The starting design is a nanobody that sits with all three CDRs against helices and loops of large ribosomal subunit protein eL14.

Target: MVFRRFVEVGRVAYISFGPHAGKLVAIVDVIDQNRALVDGPCTRVRRQAMPFKCMQLTDFILKFPHSARQKYVRKAWEKADINTKWAATRWAKKIDARERKAKMTDFDRFKVMKAKKMVSFQMYVCI

Starting nanobody: QVQLVETGGGLVQPGGSLRLSCAASGFTFDDYIMGWARQVPGKGLEWVSYIYTSGKANYQDSVKGRFTISRDNAKSTVYLQMNSLKPEDTAVYYCATNFYYGPSGYTADSWGQGTQVTVSS

Folding the sequences together gives this model.
């Protein structure tokens, strides 16, 4: 039987929890049974130790040596075009749709609390 | 402190061309994905194009083949060459740095002030 996804050097993972929730990272090394060293140079995640339970594995695998410098991780990520490929997945589209619904709800709450007396984003450009 | 300054907007007839420039400062330009987004009147922000540090470019389907993004790392500047402009391209165009896909779609760390592009007959 073939397992679909393994923790391995180069595996791209989705962060489920924490300050970087919703971002993608690459696994650059396995620290121990519970943690990996991750790096997301193209997604605003600095290299750090992260528990496996905070992440979900994707089907994307990058090719670089273990503990590769951030420069090499970035080059591999860009060569594989992970940002665009992830955005096209059904998984990412479901997340995006869910977030758009949440934003509409938050906007409605804002209108109730403060009244929409606002400067539209476009007003900066009329000078 | 990150600064992004867009220039090159203006009024143009349909089928015309414009070249937008975005001068960047306050960060290591060479290490960041740069991009353009636009605010169409009556709609939210939508991404237009982004360029990897390698120079590899990506485009929204509606502008593919008409727009070309490029970067000059020596000048810390990103460009958007817009050809065959259509009235639906009318928008405020924003330069953005550290462009990435997040939980709410494409986003960026910092945005410029924007430059108006108007395409009208």
């Amino acid at each position: 039987m073939v397992f679909r996804r393994f923790v391995e050097v180069g595996r791209v993972a989705y962060i489920s929890f924490g300050p970087h929730a919703g971002k993608l990272v690459a696994i650059v090394d396995v620290i121990d049974q519970n943690r990996a060293l991750v790096d997301g140079p193209c997604t605003r995640v600095r290299r750090q130790a992260m528990p496996f339970k905070c992440m979900q594995l994707t089907d994307f695998i990058l090719k670089f040596p273990h503990s590769a410098r951030q420069k090499y991780v970035r080059k591999a990520w860009e060569k594989a075009d992970i940002n665009t490929k992830w955005a096209a997945t059904r998984w990412a589209k479901k997340i995006d749709a869910r977030e758009r619904k949440a934003k509409m709800t938050d906007f409605d709450r804002f209108k109730v609390m403060k009244a929409k007396k606002m400067v539209s984003f476009q007003m900066y450009v009329c000078i | 402190q990150v600064q992004l300054v867009e220039t090159g907007g203006g009024l143009v007839q349909p089928g015309g061309s414009l070249r937008l420039s975005c001068a960047a400062s306050g960060f290591t330009f060479d290490d960041y994905i740069m991009g353009w987004a636009r605010q169409v009147p009556g709609k939210g922000l939508e991404w237009v194009s982004y360029i990897y540090t390698s120079g590899k470019a990506n485009y929204q389907d509606s502008v593919k083949g008409r727009f070309t993004i490029s970067r000059d790392n020596a000048k810390s500047t990103v460009y958007l060459q817009m050809n065959s402009l259509k009235p639906e391209d009318t928008a405020v165009y924003y330069c953005a740095t550290n462009f990435y896909y997040g939980p709410s779609g494409y986003t960026a760390d910092s945005w410029g002030q924007g430059t108006q592009v108007t395409v009208s007959s």

Numbering runs sequentially along each chain, without an antibody scheme. CDR1 meets target Cys42 and Arg74, CDR2 follows target Glu78 to Thr84, and CDR3 spans from target Arg44 to the helix bearing Asp96. All structures and binding effects here come from computer modelling, not measurement. Each step changes the parent, meaning the best nanobody so far.

What happens with tyrosine in place of Ser54 in CDR2 and glutamine in place of Asp109 in CDR3?

Prediction: The pair is expected to reduce affinity sharply. In the parent, Ser54 hydrogen-bonds to target Glu78 and Asp109 forms a salt bridge with target Arg44. The variant cannot be placed reliably, so added bulk and lost charge are only suspects.

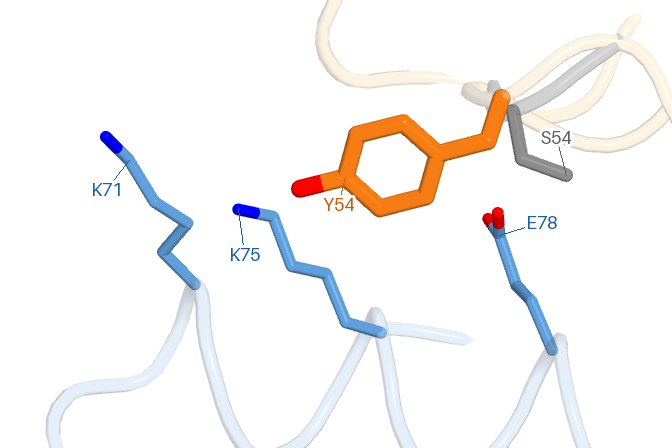
Tyrosine (orange) in place of Ser54 (gray), overlaid on the parent's pose, with target Lys71, Lys75 and Glu78 in blue. Each close-up shows one of several predicted models, with close polar atoms joined by dashes; a bond that most other predictions lack is treated as absent in the text.

What about glycine in place of Asn98 in CDR3?

Prediction: This is predicted to improve binding, and it becomes the parent. Asn98 rests against target Arg44, which glycine hardly reaches, while binder Tyr52 gains a hydrogen bond to the backbone of target Asn83. Removing the side chain may let the nanobody settle more closely.

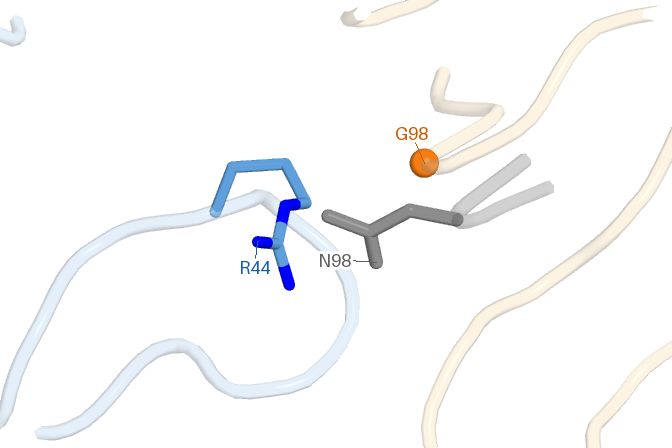
Glycine in place of Asn98, beside target Arg44.

How does tryptophan in place of Tyr52 in CDR2 fare with phenylalanine in place of Tyr106 in CDR3?

Prediction: The calculation strongly disfavors them and finds no dependable pose. Tyr52 hydrogen-bonds to target Asp81 and Asn83, and Tyr106 lies against target Ala87. Tryptophan may not reproduce those bonds, though either change could be responsible.

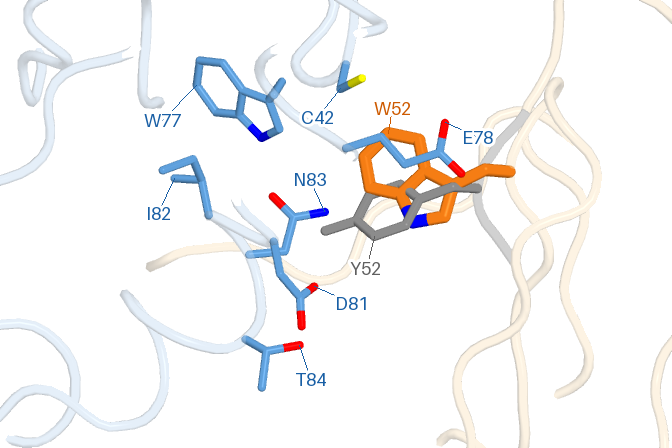
Tryptophan in place of Tyr52, near target Glu78, Asp81 and Asn83.

What follows from leucine in place of Tyr50 in CDR2 and serine in place of Pro103 in CDR3?

Prediction: Binding is predicted to be greatly impaired. Leucine cannot make Tyr50's hydrogen bonds to target Thr84, and serine may loosen the loop where proline meets target Gly22. With the variant's placement uncertain, these remain guesses.

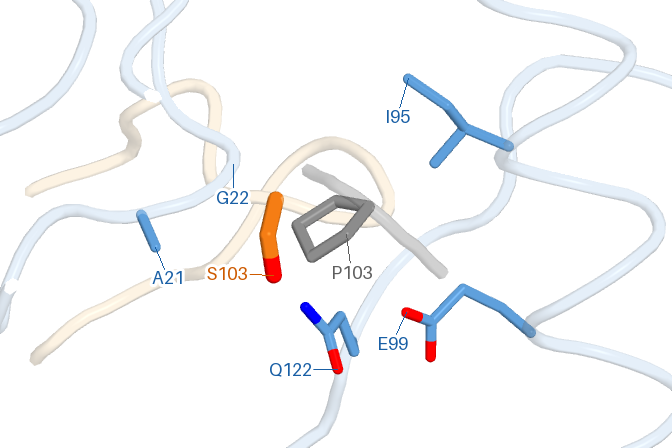
Serine in place of Pro103, near target Ala21 and Gly22.

What if CDR3 takes arginine in place of Pro103 and lysine in place of Gly105?

Prediction: The calculation disfavors this step. Gly105's backbone hydrogen bond to target Asp96 gives way to a glancing contact, and Arg103 finds no stable partner. The nanobody shifts, separating its Tyr52 from target Asn83. Positive charge near acidic residues apparently is not enough.

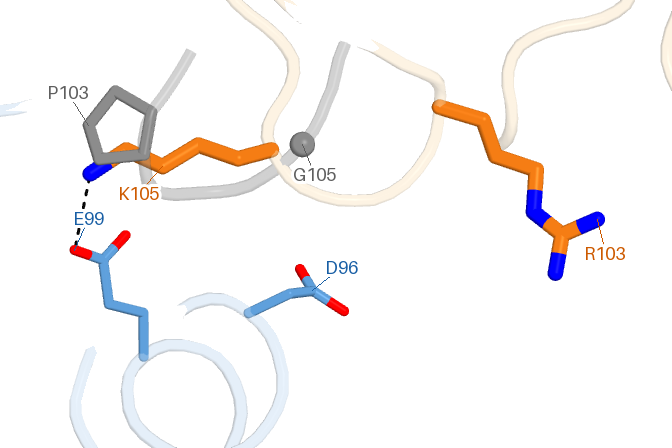
Arginine in place of Pro103 and lysine in place of Gly105, near target Asp96 and Glu99, with the parent overlaid on the new pose.

What about arginine in place of Pro103 with glutamate in place of Asp31 in CDR1?

Prediction: This combination is expected to enhance affinity, and both changes carry forward. In a shifted pose, Arg103 lies along target Ala21 and Gly22 and forms a salt bridge with target Glu99. Binder Tyr101 gains a hydrogen bond to target Asp96, while Glu31 touches target Arg74 without the former salt bridge. The contrast suggests that Lys105 is the previous step's liability, although no change is isolated.

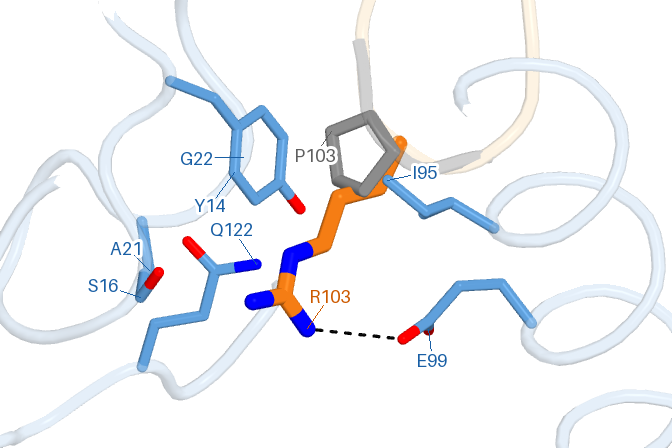
Arginine in place of Pro103, near target Ala21, Gly22 and Glu99.

How does phenylalanine in place of Tyr52 fare with threonine in place of Arg103?

Prediction: A large reduction in affinity is expected, and no clear pose emerges. Phenylalanine lacks the hydroxyl for bonding to target Asp81 and Asn83, and threonine cannot form a salt bridge with target Glu99. Either loss could matter.

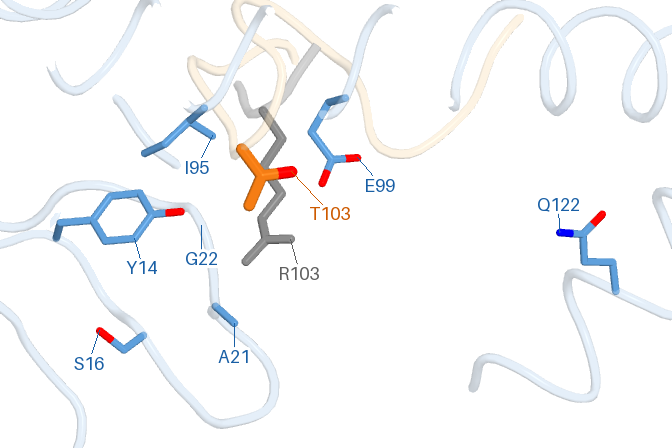
Threonine in place of Arg103, near target Gly22 and Glu99.

What does glycine in place of Tyr101 do in CDR3?

Prediction: It is predicted to impair binding. The ring's packing against target Trp86 and Ala87 disappears, as does its hydrogen bond to target Asp96. Other contacts rearrange, and gains such as framework Tyr94 meeting target Phe107 apparently fail to compensate.

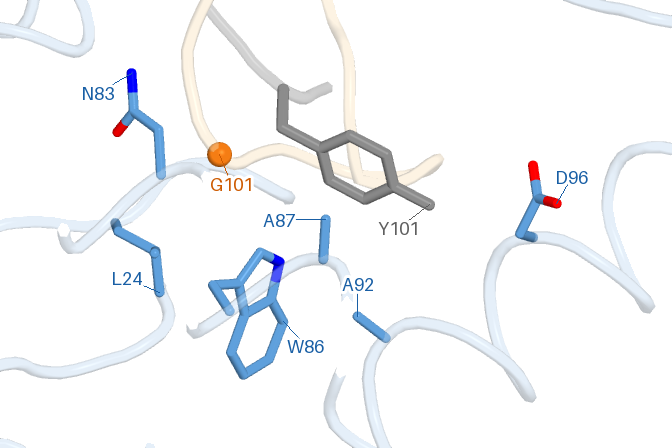
Glycine in place of Tyr101, near target Trp86, Ala87 and Asp96.

What comes of asparagine in place of Tyr52 and serine in place of Arg103?

Prediction: The pair is heavily disfavored by the calculation, with no trustworthy placement. Both replacements are polar but short, and probably cannot span the parent's contacts with target Asp81, Asn83 and Glu99.

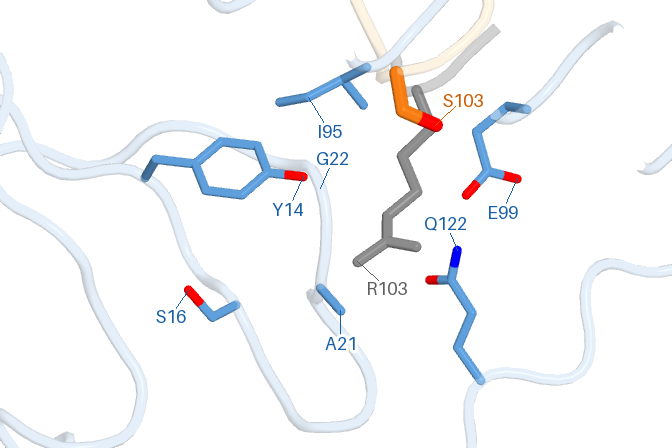
Serine in place of Arg103, overlaid on the parent's pose near target Gyl22 and Glu99.

What if tyrosine stands in place of both Asn58 in CDR2 and Ser104 in CDR3?

Prediction: This is predicted to impair binding severely. Tyr58 trades a hydrogen bond with target Thr84 for one with Asp81, and Tyr104 bonds to target Glu99 and Arg109. Meanwhile binder Tyr50, Lys56 and Tyr100 lose contacts, so the new bonds may come at the expense of the existing fit.

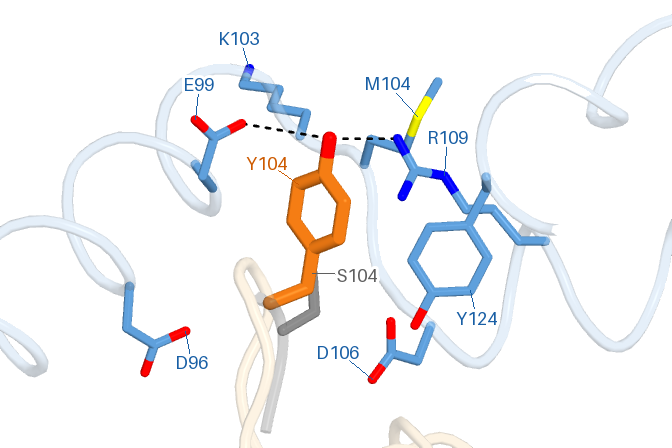
Tyrosine in place of Ser104, near target Glu99 and Arg109.

And tyrosine in place of Ser104 alone?

Prediction: Expected affinity is about unchanged, and the parent stays. Where serine only brushes the target, tyrosine rests against its Glu99 and Lys103, but binder Arg103 loses its salt bridge, perhaps an even trade. This points to Tyr58, alone or in combination, as the previous step's problem.

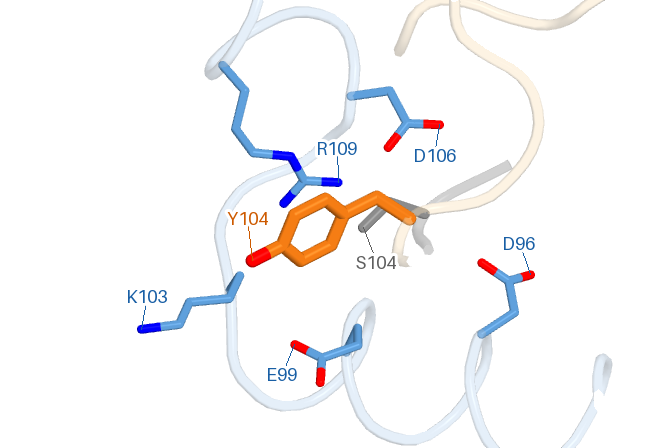
Tyrosine in place of Ser104, near target Glu99 and Lys103.

What happens with tryptophan in place of Glu31 in CDR1 and histidine in place of Thr53 in CDR2?

Prediction: The calculation strongly disfavors the pair. Trp31 still meets target Arg74, and His53 hydrogen-bonds to target Arg74 and Glu78, though Thr53's backbone bond to Glu78 is gone. These contacts do not explain so large a drop.

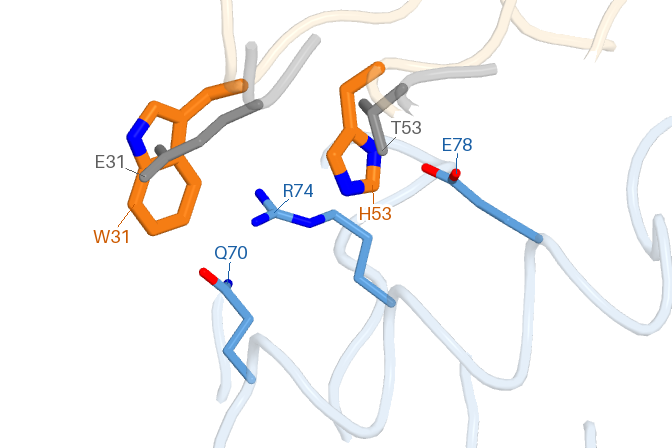
Histidine in place of Thr53 and tryptophan in place of Glu31, near target Arg74 and Glu78.

How does phenylalanine in place of Tyr50 fare with glutamate in place of Asp109?

Prediction: The calculation favors this variant, which becomes the parent. Phe50 gives up hydrogen bonds to target Thr84 and leans on Asn83, while Glu109 keeps the salt bridge to target Arg44. Binder Tyr100 leaves Arg44, but Tyr101 reaches target Ala92 and Arg103 gains a backbone hydrogen bond with target Asp96. CDR3 may be seated better, through either change or both.

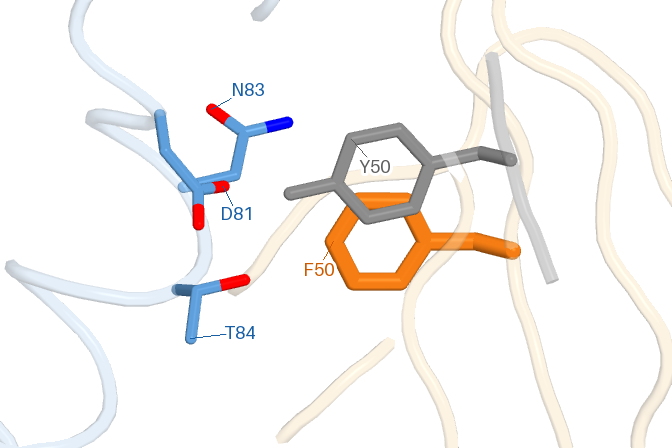
Phenylalanine in place of Tyr50, near target Asp81, Asn83 and Thr84.

What does arginine in place of Tyr52 do?

Prediction: It is expected to reduce affinity greatly, and the pose becomes uncertain. Although target Glu78 and Asp81 are acidic, a flexible cation apparently cannot replace the ring that lies against them or its hydrogen-bonding hydroxyl.

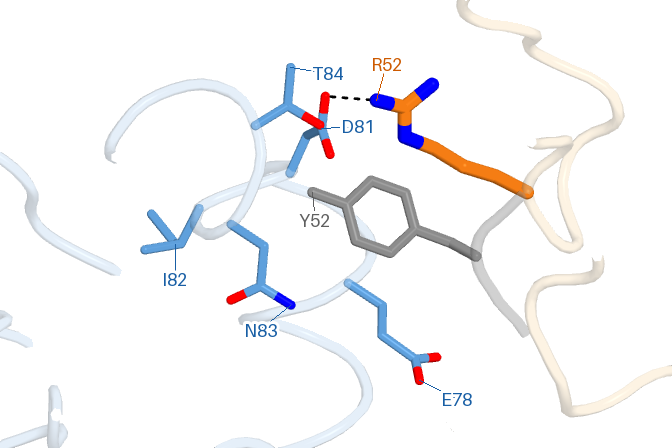
Arginine in place of Tyr52, near target Glu78, Asp81 and Asn83.

What about tyrosine in place of Lys56 in CDR2 and aspartate in place of Tyr101?

Prediction: Binding is predicted to suffer badly, with no reliable structure to inspect. Lys56 lies against target Asp81, where its charge may help. Aspartate removes the ring from target Trp86 and could repel target Asp96.

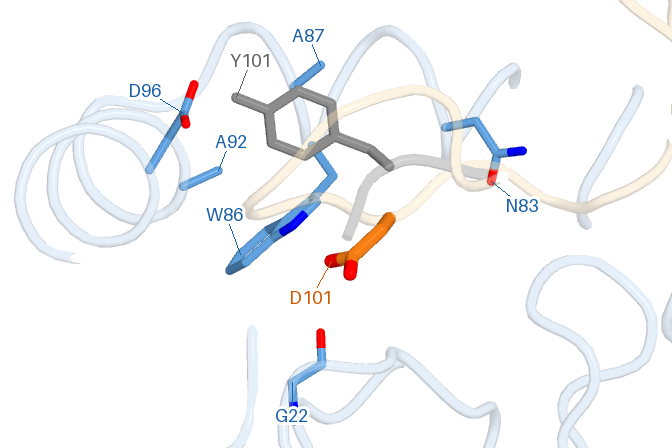
Aspartate in place of Tyr101, overlaid on the parent's pose near target Trp86 and Asp96.

What if serine in place of Ile33 in CDR1 accompanies tyrosine in place of Lys56?

Prediction: This is strongly disfavored by the calculation, and its placement is unresolved. Serine probably sacrifices Ile33's nonpolar contact with target Cys42, but Tyr56 could equally be responsible.

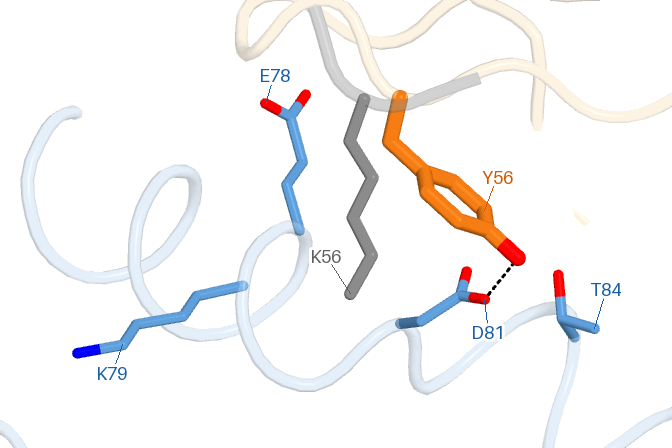
Tyrosine in place of Lys56, near target Glu78 and Asp81.

What follows from valine in place of Ile33 and phenylalanine in place of Tyr52?

Prediction: Much lower affinity is expected, without a convincing pose. Valine shortens the side chain facing target Cys42, and phenylalanine removes the hydroxyl facing target Asp81 and Asn83. Earlier steps cast suspicion on Phe52, but it is never tested alone.

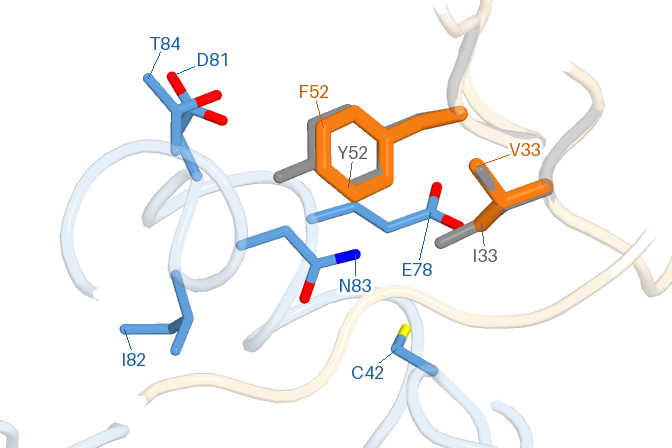
Phenylalanine in place of Tyr52 and valine in place of Ile33, overlaid on the parent's pose near target Cys42, Asp81 and Asn83.

The best design overall carries Glu31, Phe50, Gly98, Arg103 and Glu109. It is predicted to bind far better than the start, through a confidently modelled interface that includes framework contacts with target Phe107, Phe110 and Lys114.

Final nanobody: QVQLVETGGGLVQPGGSLRLSCAASGFTFDEYIMGWARQVPGKGLEWVSFIYTSGKANYQDSVKGRFTISRDNAKSTVYLQMNSLKPEDTAVYYCATGFYYGRSGYTAESWGQGTQVTVSS

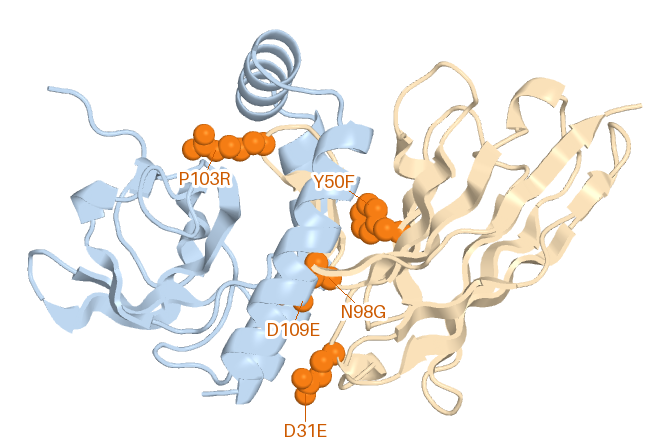
The final complex, with the target pale blue, the nanobody pale orange and changed side chains as orange spheres.

What, then, does this target want? The predictions favor tyrosine at binder position 52, bonding to target Asp81 and Asn83, and at 101, covering target Trp86 and Ala87. Single changes support both, as well as glycine at 98. On the less direct evidence of paired changes, they favor an acidic residue at 109 facing target Arg44, arginine at 103 reaching toward target Glu99, phenylalanine at 50 beside target Asn83, and glutamate at 31 beside target Arg74.

The predictions also lean toward keeping binder Ile33, Lys56 and Gly105, with small polar side chains at 53, 54 and 58. They argue against adding bulky rings along CDR2, stripping the ring from position 101 and, most consistently, replacing Tyr52.